Designing a minibinder against the methyltransferase RsmD

How can a small helical protein grip a surface where exposed hydrophobic side chains lie among arginines and acidic groups? It must cover the nonpolar patches while leaving each charge and backbone group a partner or access to water. That is the problem at this site on 16S rRNA (guanine(966)-N(2))-methyltransferase RsmD.

Target sequence: MIAGNHGGRMLNAPRGRTTHPMGERVRGAMFNSLISELAGARVLDAYAGTGVVGLEALSRGAKEVVAVEQNRAAQKAITENMQTLNVNYPEYTLFRGRMQQFLGMRSADEFDVIFVDPPYYDFNMHLSTVERIFGLLKPGGLMVLSKPGKCEEVVLPSGIVVVDNRSYGEAHLSYYRREGA

Starting binder, 74 residues: QPIEELGLNDEETKALIKQSIKDIFKKYSGDEKEIVRALTALHNYFSPVLEKSDELNEYFIDVAEEEMRKWRAQ

Here is the predicted structure of the unmutated complex.
Amino acid sequence: MIAGNHGGRMLNAPRGRTTHPMGERVRGAMFNSLISELAGARVLDAYAGTGVVGLEALSRGAKEVVAVEQNRAAQKAITENMQTLNVNYPEYTLFRGRMQQFLGMRSADEFDVIFVDPPYYDFNMHLSTVERIFGLLKPGGLMVLSKPGKCEEVVLPSGIVVVDNRSYGEAHLSYYRREGA
Amino acid sequence: QPIEELGLNDEETKALIKQSIKDIFKKYSGDEKEIVRALTALHNYFSPVLEKSDELNEYFIDVAEEEMRKWRAQ
């Protein structure tokens, strides 16, 4: 954990990584840019991994996080990290399943901030799911997508605009705003 | 009472999951956001058994998806 109420705490990470997703430095830069977005926010941590992104959002003032993770080892790491930080329902909810299953059970306009970090090795296979995730944004909501340097374009629904792009070595963050309210 | 203290076998747990999900859709008919909130709370209640059993976890998801699909089609 980098900053906020849980700053300086160490979290468990899964072993055996073959690509470098968003590391601590990239997360720090991302969250520093999100200070005004996170206060009191309802957050989705899609493809949550070990939950570090969603848990950092709570530490920085988010009201509630919903995390989606299908991998059992990652789910266990999330539960252990929640215990370490004394984070519980309803502040943090873990959906144990695929993002496509989650999307079938949720309503439109739910979240203020959505983090989307699909596996890089098969990133293009997740694009149709990523495009569906935009429907979960509230008007004025923000989505942060972590992408590899080479990937197919995200097709944006009506009312979604790119507001920033940042590159950090092999990690590329795109920031999308849902216009409105 | 915590789910683990009820002493249910898997078939009894599935029956409770199914009935509890159906009850949510009856109780909150006409309010999708309340259905979603109640399903989230129910998932949390079952979490101790769902985290230990892929079969029970998939059963929960399958029932919830089917009931949501039927409700939306009305």

All structures here are computed, so read every effect on binding as a prediction rather than a measurement.

The binder's second helix lies across target Y89, T93 and R106, while its third meets target F95, Q101 and M105. Both chains have an R72, so watch which is meant. Every mutation is in the binder, and each variant is compared with the baseline, the best design so far.

1. What's the verdict on E32→V with R72→S? Prediction: very unfavourable, with much weaker binding. In the baseline, binder E32 rests against target S107, and binder R72 hydrogen-bonds to the backbone of target G104 and R106. Serine is probably too short to reach those groups, but the variant cannot be placed reliably on the target, and either mutation could be responsible. Both are dropped.

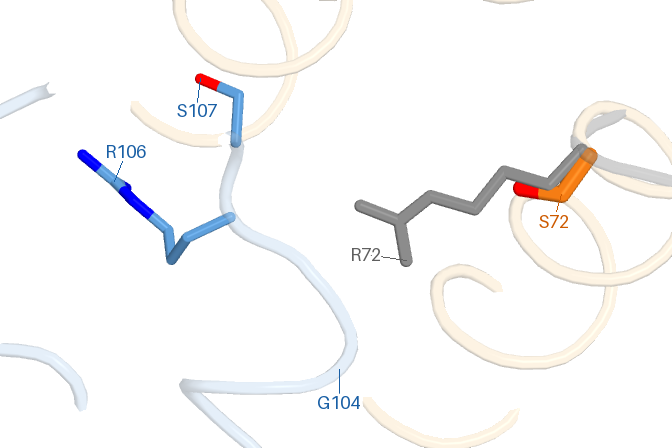
R72→S overlaid on the earlier pose near target G104, R106 and S107, with the old side chain gray, the new one orange and target residues blue. Here and below, any dashes link polar atoms that lie close in one sampled model; a bond that most other predictions lack is treated as absent in the text.

2. Is V36→Y likely to strengthen binding? Prediction: no, it probably weakens it greatly. Binder V36, in helix 2, sits against target R106. Tyrosine extends the contact to target M105 and S107 and hydrogen-bonds to the R106 backbone, while binder H43 gains contact with target R96. These additions do not explain the loss, though the ring may be too bulky here. Valine stays.

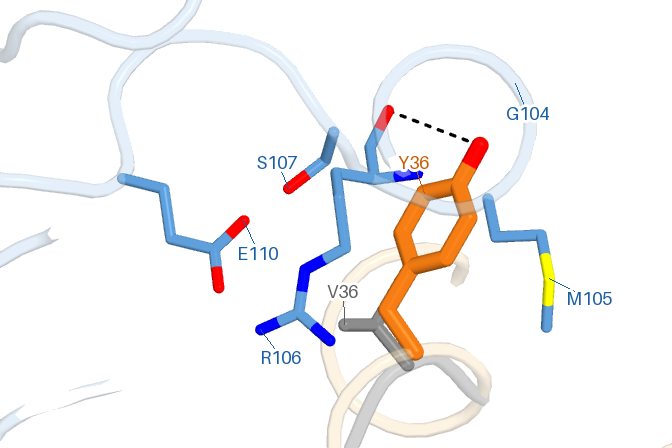
V36→Y beside target M105, R106 and S107.

3. How would you characterise the outcome of E65→T? Prediction: essentially unchanged binding. From helix 3, binder E65 lies against target Q101 and M105, whereas the shorter threonine only grazes M105. The glutamate's contacts therefore seem to contribute little overall. The baseline stands.

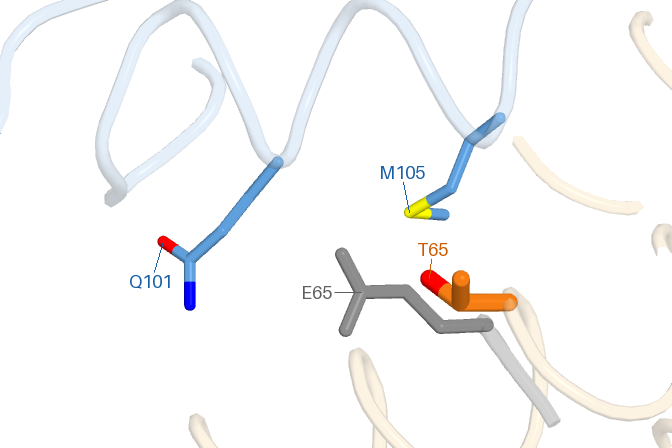
E65→T with target Q101 and M105.

4. What's the verdict on D54→E? Prediction: neutral, with binding about the same. Binder D54, early in helix 3, forms a salt bridge with target R72. The longer glutamate still touches that arginine but loses the bridge, and binder A64 loses contact with target M105. This exact ion pair appears dispensable, but the mutation offers no gain and is not kept.

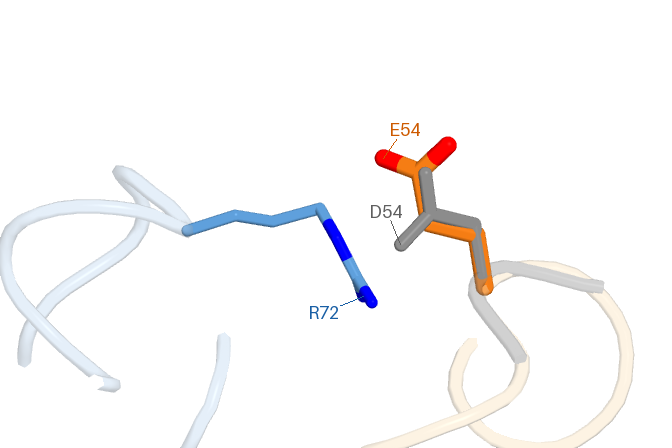
D54→E next to target R72.

5. Are N44→L and A64→G likely to strengthen binding? Prediction: no, they probably weaken it. Leucine at binder position 44 leans on target Y89, as asparagine did, and binder H43 picks up target F95 and R96. Glycine at 64 gives up most of alanine's contact with target M105 and generally makes helices less stable. This pair alone cannot tell us which mutation costs more. Neither is retained.

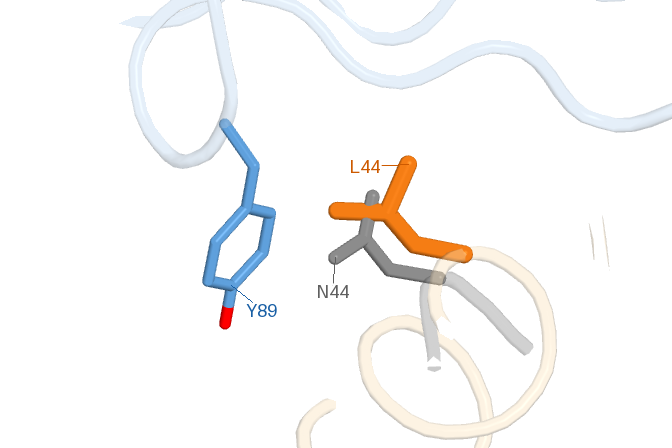
N44→L against target Y89.

6. How would you characterise the outcome of E32→N with T40→N? Prediction: severely impaired binding. Binder E32 normally touches target S107, while T40 rests on target T93 and hydrogen-bonds to R106. No dependable binding arrangement emerges for the variant. Both variants that replace E32 fare badly, which is suggestive, but each carries a second mutation. The baseline is unchanged.

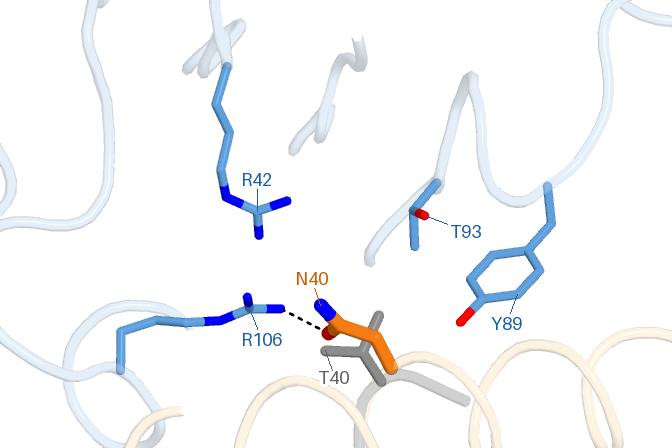
T40→N among target R42, Y89, T93 and R106.

7. What's the verdict on G30→D with N44→V? Prediction: favourable, binding improves. Binder position 30 lies in a loop and makes no consistent target contact before or after. Valine at 44 keeps the contact with target Y89, and a compact nonpolar group may suit that ring better than an amide. Binder K33 loses its hydrogen bond to the target D109 backbone. An indirect benefit from D30 remains possible, and both mutations enter the baseline.

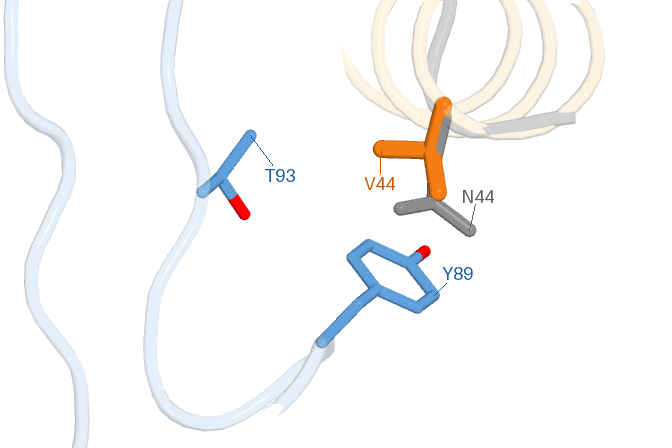
N44→V near target Y89 and T93.

8. Are H43→W and A64→Y likely to strengthen binding? Prediction: no, they probably weaken it sharply. Tryptophan preserves binder H43's contacts with target F95 and R96 and adds a hydrogen bond to the L94 backbone. Tyrosine at 64 meets target M105, as alanine did. The contacts offer no clear explanation, although two large rings may crowd the interface. Both are discarded.

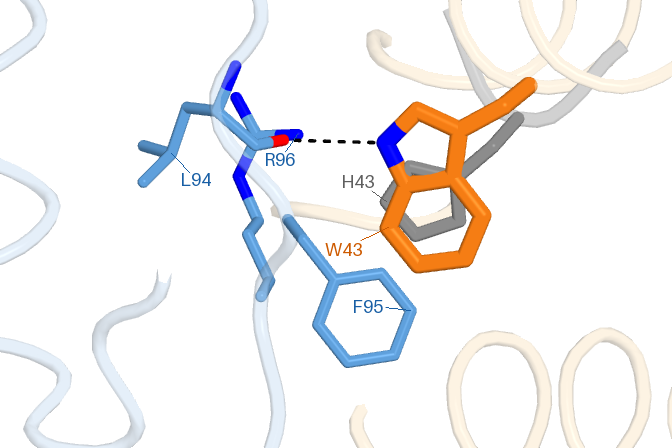
H43→W alongside target L94, F95 and R96.

9. How would you characterise the outcome of T40→D? Prediction: improved binding. Binder position 40 stays against target T93, but its hydrogen bond to target R106 becomes a salt bridge. Charge pairing plausibly outweighs the new proximity to negatively charged target E110. Elsewhere, binder H43 gains a hydrogen bond to the target R96 backbone, and binder E51 stops packing against R96. Since D40 is the only mutation, it earns the credit and joins the baseline.

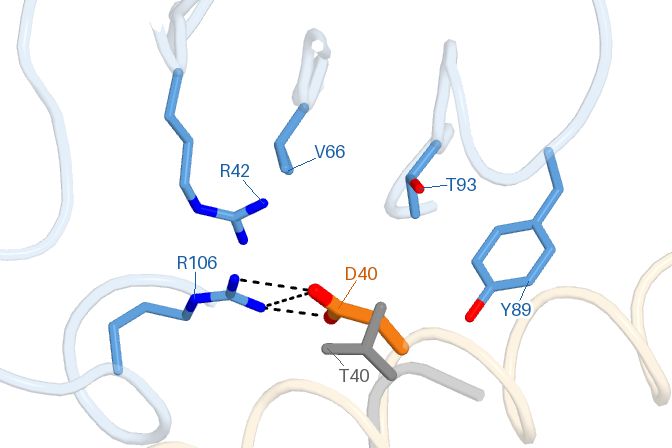
T40→D with target R42, V66, Y89, T93 and R106.

10. What's the verdict on D40→A with I61→A? Prediction: strongly unfavourable, with far weaker binding. Alanine cannot supply binder D40's salt bridge to target R106, and it has little of the nonpolar bulk that I61 sets against target F95 and Q101. The modelled complex becomes too uncertain to interpret. Either loss could matter, and D40 and I61 both stay.

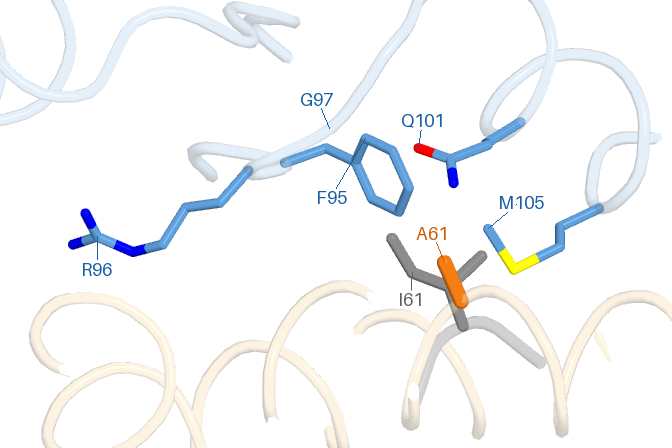
I61→A facing target F95, R96, G97, Q101 and M105.

11. Is V36→R likely to strengthen binding? Prediction: no, it probably weakens it a great deal. The new binder arginine keeps valine's contact with target R106 and hydrogen-bonds to S107, but brings a positive charge close to R106. A new salt bridge from binder E58 to target R98 does not compensate. Repulsion may contribute, though neutral tyrosine also does badly here, so size could be the shared problem. V36 remains.

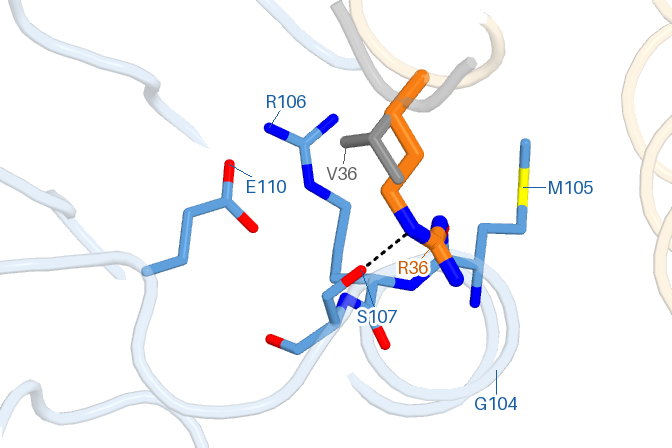
V36→R beside target R106, S107 and E110.

12. How would you characterise the outcome of A41→M with A64→G? Prediction: binding is largely unchanged. Methionine turns binder A41's glancing contact with target Y89 into a fuller one, while glycine again retreats from target M105. Binder H43 also gains contact with target F95. A gain and a loss may cancel, or both may be minor. The baseline stands.

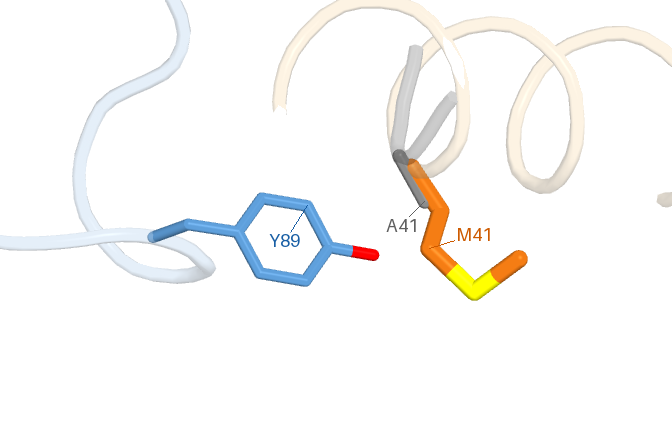
A41→M against target Y89.

13. What's the verdict on V36→R with E65→D? Prediction: very unfavourable, with much weaker binding. Binder R36 now forms a salt bridge with target E110, yet sits near the positive charges of target R42 and R106. Aspartate at 65 only brushes target G104 and M105, where glutamate rested on M105. Because V36→R is damaging alone, this says little about D65. Neither is adopted.

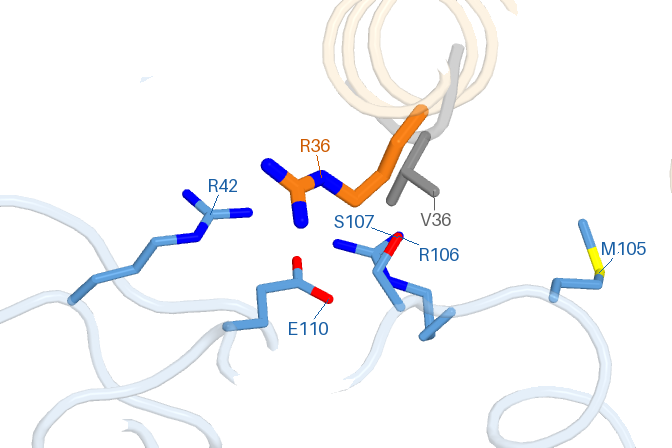
V36→R among target R42, R106 and E110.

14. Are S47→I and S53→A likely to strengthen binding? Prediction: no, they probably weaken it. Binder S47, in helix 2, hydrogen-bonds to target R96, and loop residue S53 grazes target R72. Neither replacement holds a lasting contact, and binder H43 loses its bond to the R96 backbone. Binder D54 and E65 gain packing against target R72 and Q101, respectively. Lost hydrogen bonding around R96 is a plausible cause, though not an isolated one. Both serines stay.

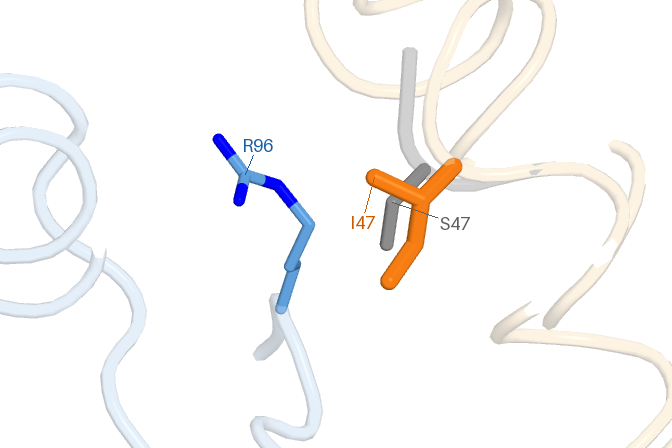
S47→I near target R96.

15. How would you characterise the outcome of V36→R with E58→H? Prediction: greatly impaired binding. Binder R36 again pairs with target E110 while close to R42 and R106. Histidine at 58 loses glutamate's hydrogen bond to target Q101, and binder H43 trades its bond to the target R96 backbone for contact with F95. R36 could account for the loss by itself, leaving the value of E58 unresolved. The variant is set aside.

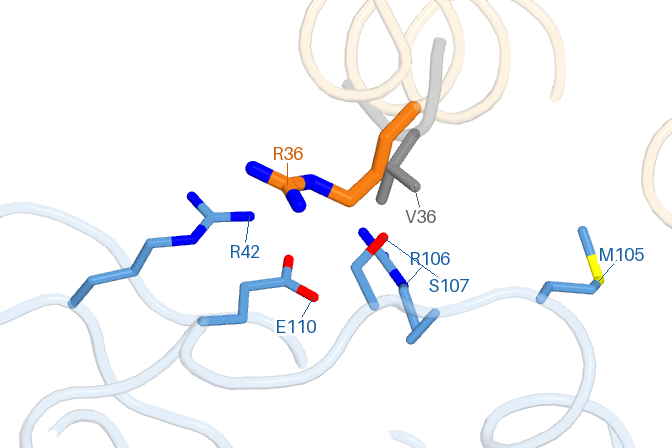
V36→R with target R42, M105, R106, S107 and E110.

16. What's the verdict on A41→Y with H43→R? Prediction: neutral, with little change in binding. Tyrosine at binder position 41 covers target Y89, which alanine scarcely reaches. Arginine at 43 gives up histidine's contacts with target R96, lies against F95 and approaches the like charge of R106. Extra packing may offset poorer polar interactions, but neither variant that enlarges position 41 comes out ahead. The baseline stands.

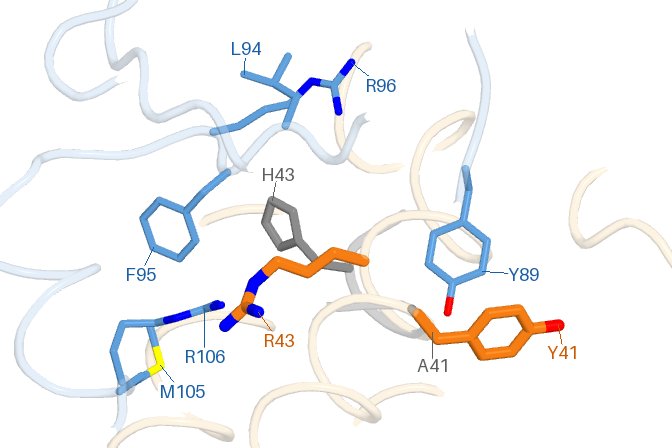
H43→R and A41→Y near target Y89, F95, R96 and R106.

17. Are D40→Y and E51→D likely to strengthen binding? Prediction: no, they probably weaken it severely. Tyrosine removes the charge that binder D40 offers target R106. Binder E51 forms a salt bridge with target R96 and a backbone hydrogen bond to target R72, and shortening it may strain the bridge. With no trustworthy placement for the variant, these remain inferences. Both mutations are dropped.

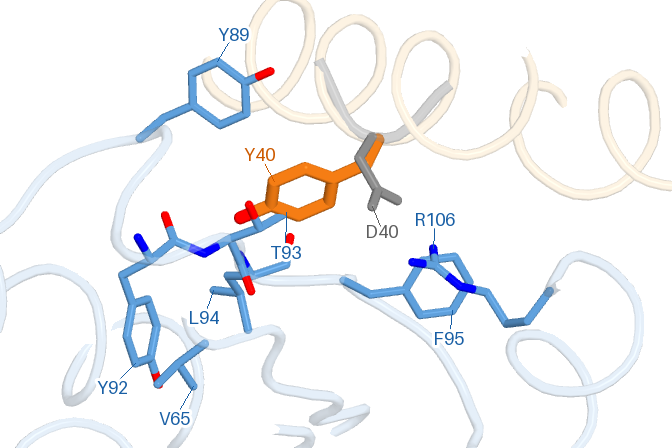
D40→Y overlaid on the earlier pose near target Y89, T93, F95 and R106.

18. How would you characterise the outcome of L50→F with E65→L? Prediction: improved binding. Leucine at binder position 65 rests on target G104 as well as M105, and its nonpolar side chain plausibly suits that patch better than a carboxylate. Phenylalanine at 50 only skims target R72 and R96, where leucine skimmed R96. Binder H43 gains contact with target F95 but loses its bond to the R96 backbone, and binder E51 packs against R96 again. The two mutations share the credit and are kept.

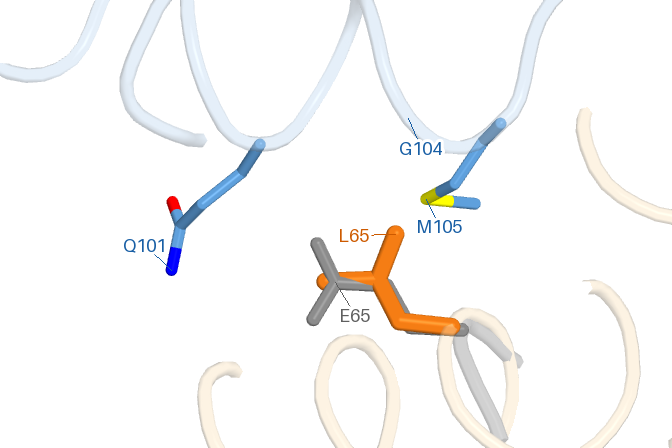
E65→L with target Q101, G104 and M105.

The best design carries G30→D, T40→D, N44→V, L50→F and E65→L. It is predicted to bind far better than the starting binder, with a confidently modelled interface.

Final binder: QPIEELGLNDEETKALIKQSIKDIFKKYSDDEKEIVRALDALHVYFSPVFEKSDELNEYFIDVALEEMRKWRAQ

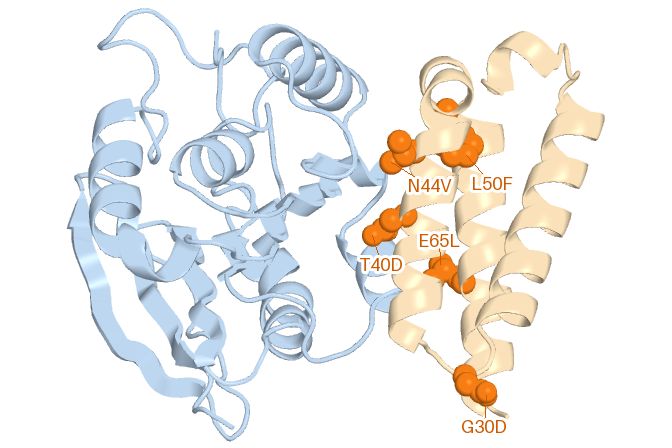
The final complex, with the target pale blue, the binder pale orange and side chains that differ from the start as orange spheres.

What does this target want from a binder? Around target R106, the predictions favor an aspartate at binder position 40 and a compact valine at 36. These preferences have the clearest support, since both positions were mutated alone. Avoid tyrosine or arginine at 36, even when they add contacts.

The predictions also favor modest nonpolar side chains on the hydrophobic patches: binder V44 against target Y89, I61 against F95 and Q101, and L65 against G104 and M105, with A64 and M68 also covering M105. The evidence here comes from paired mutations or, for M68, from the modelled structure alone. Extra bulk at 41 brings no evident gain, and large rings at 43 and 64 together are best avoided.

Finally, the predictions favor keeping the polar contacts around these patches: binder S47 and E51 with target R96, binder E32 beside target S107, and binder R72 with the backbone of target G104 and R106. Variants that disturb them are predicted to bind less well, although none of these residues was changed alone.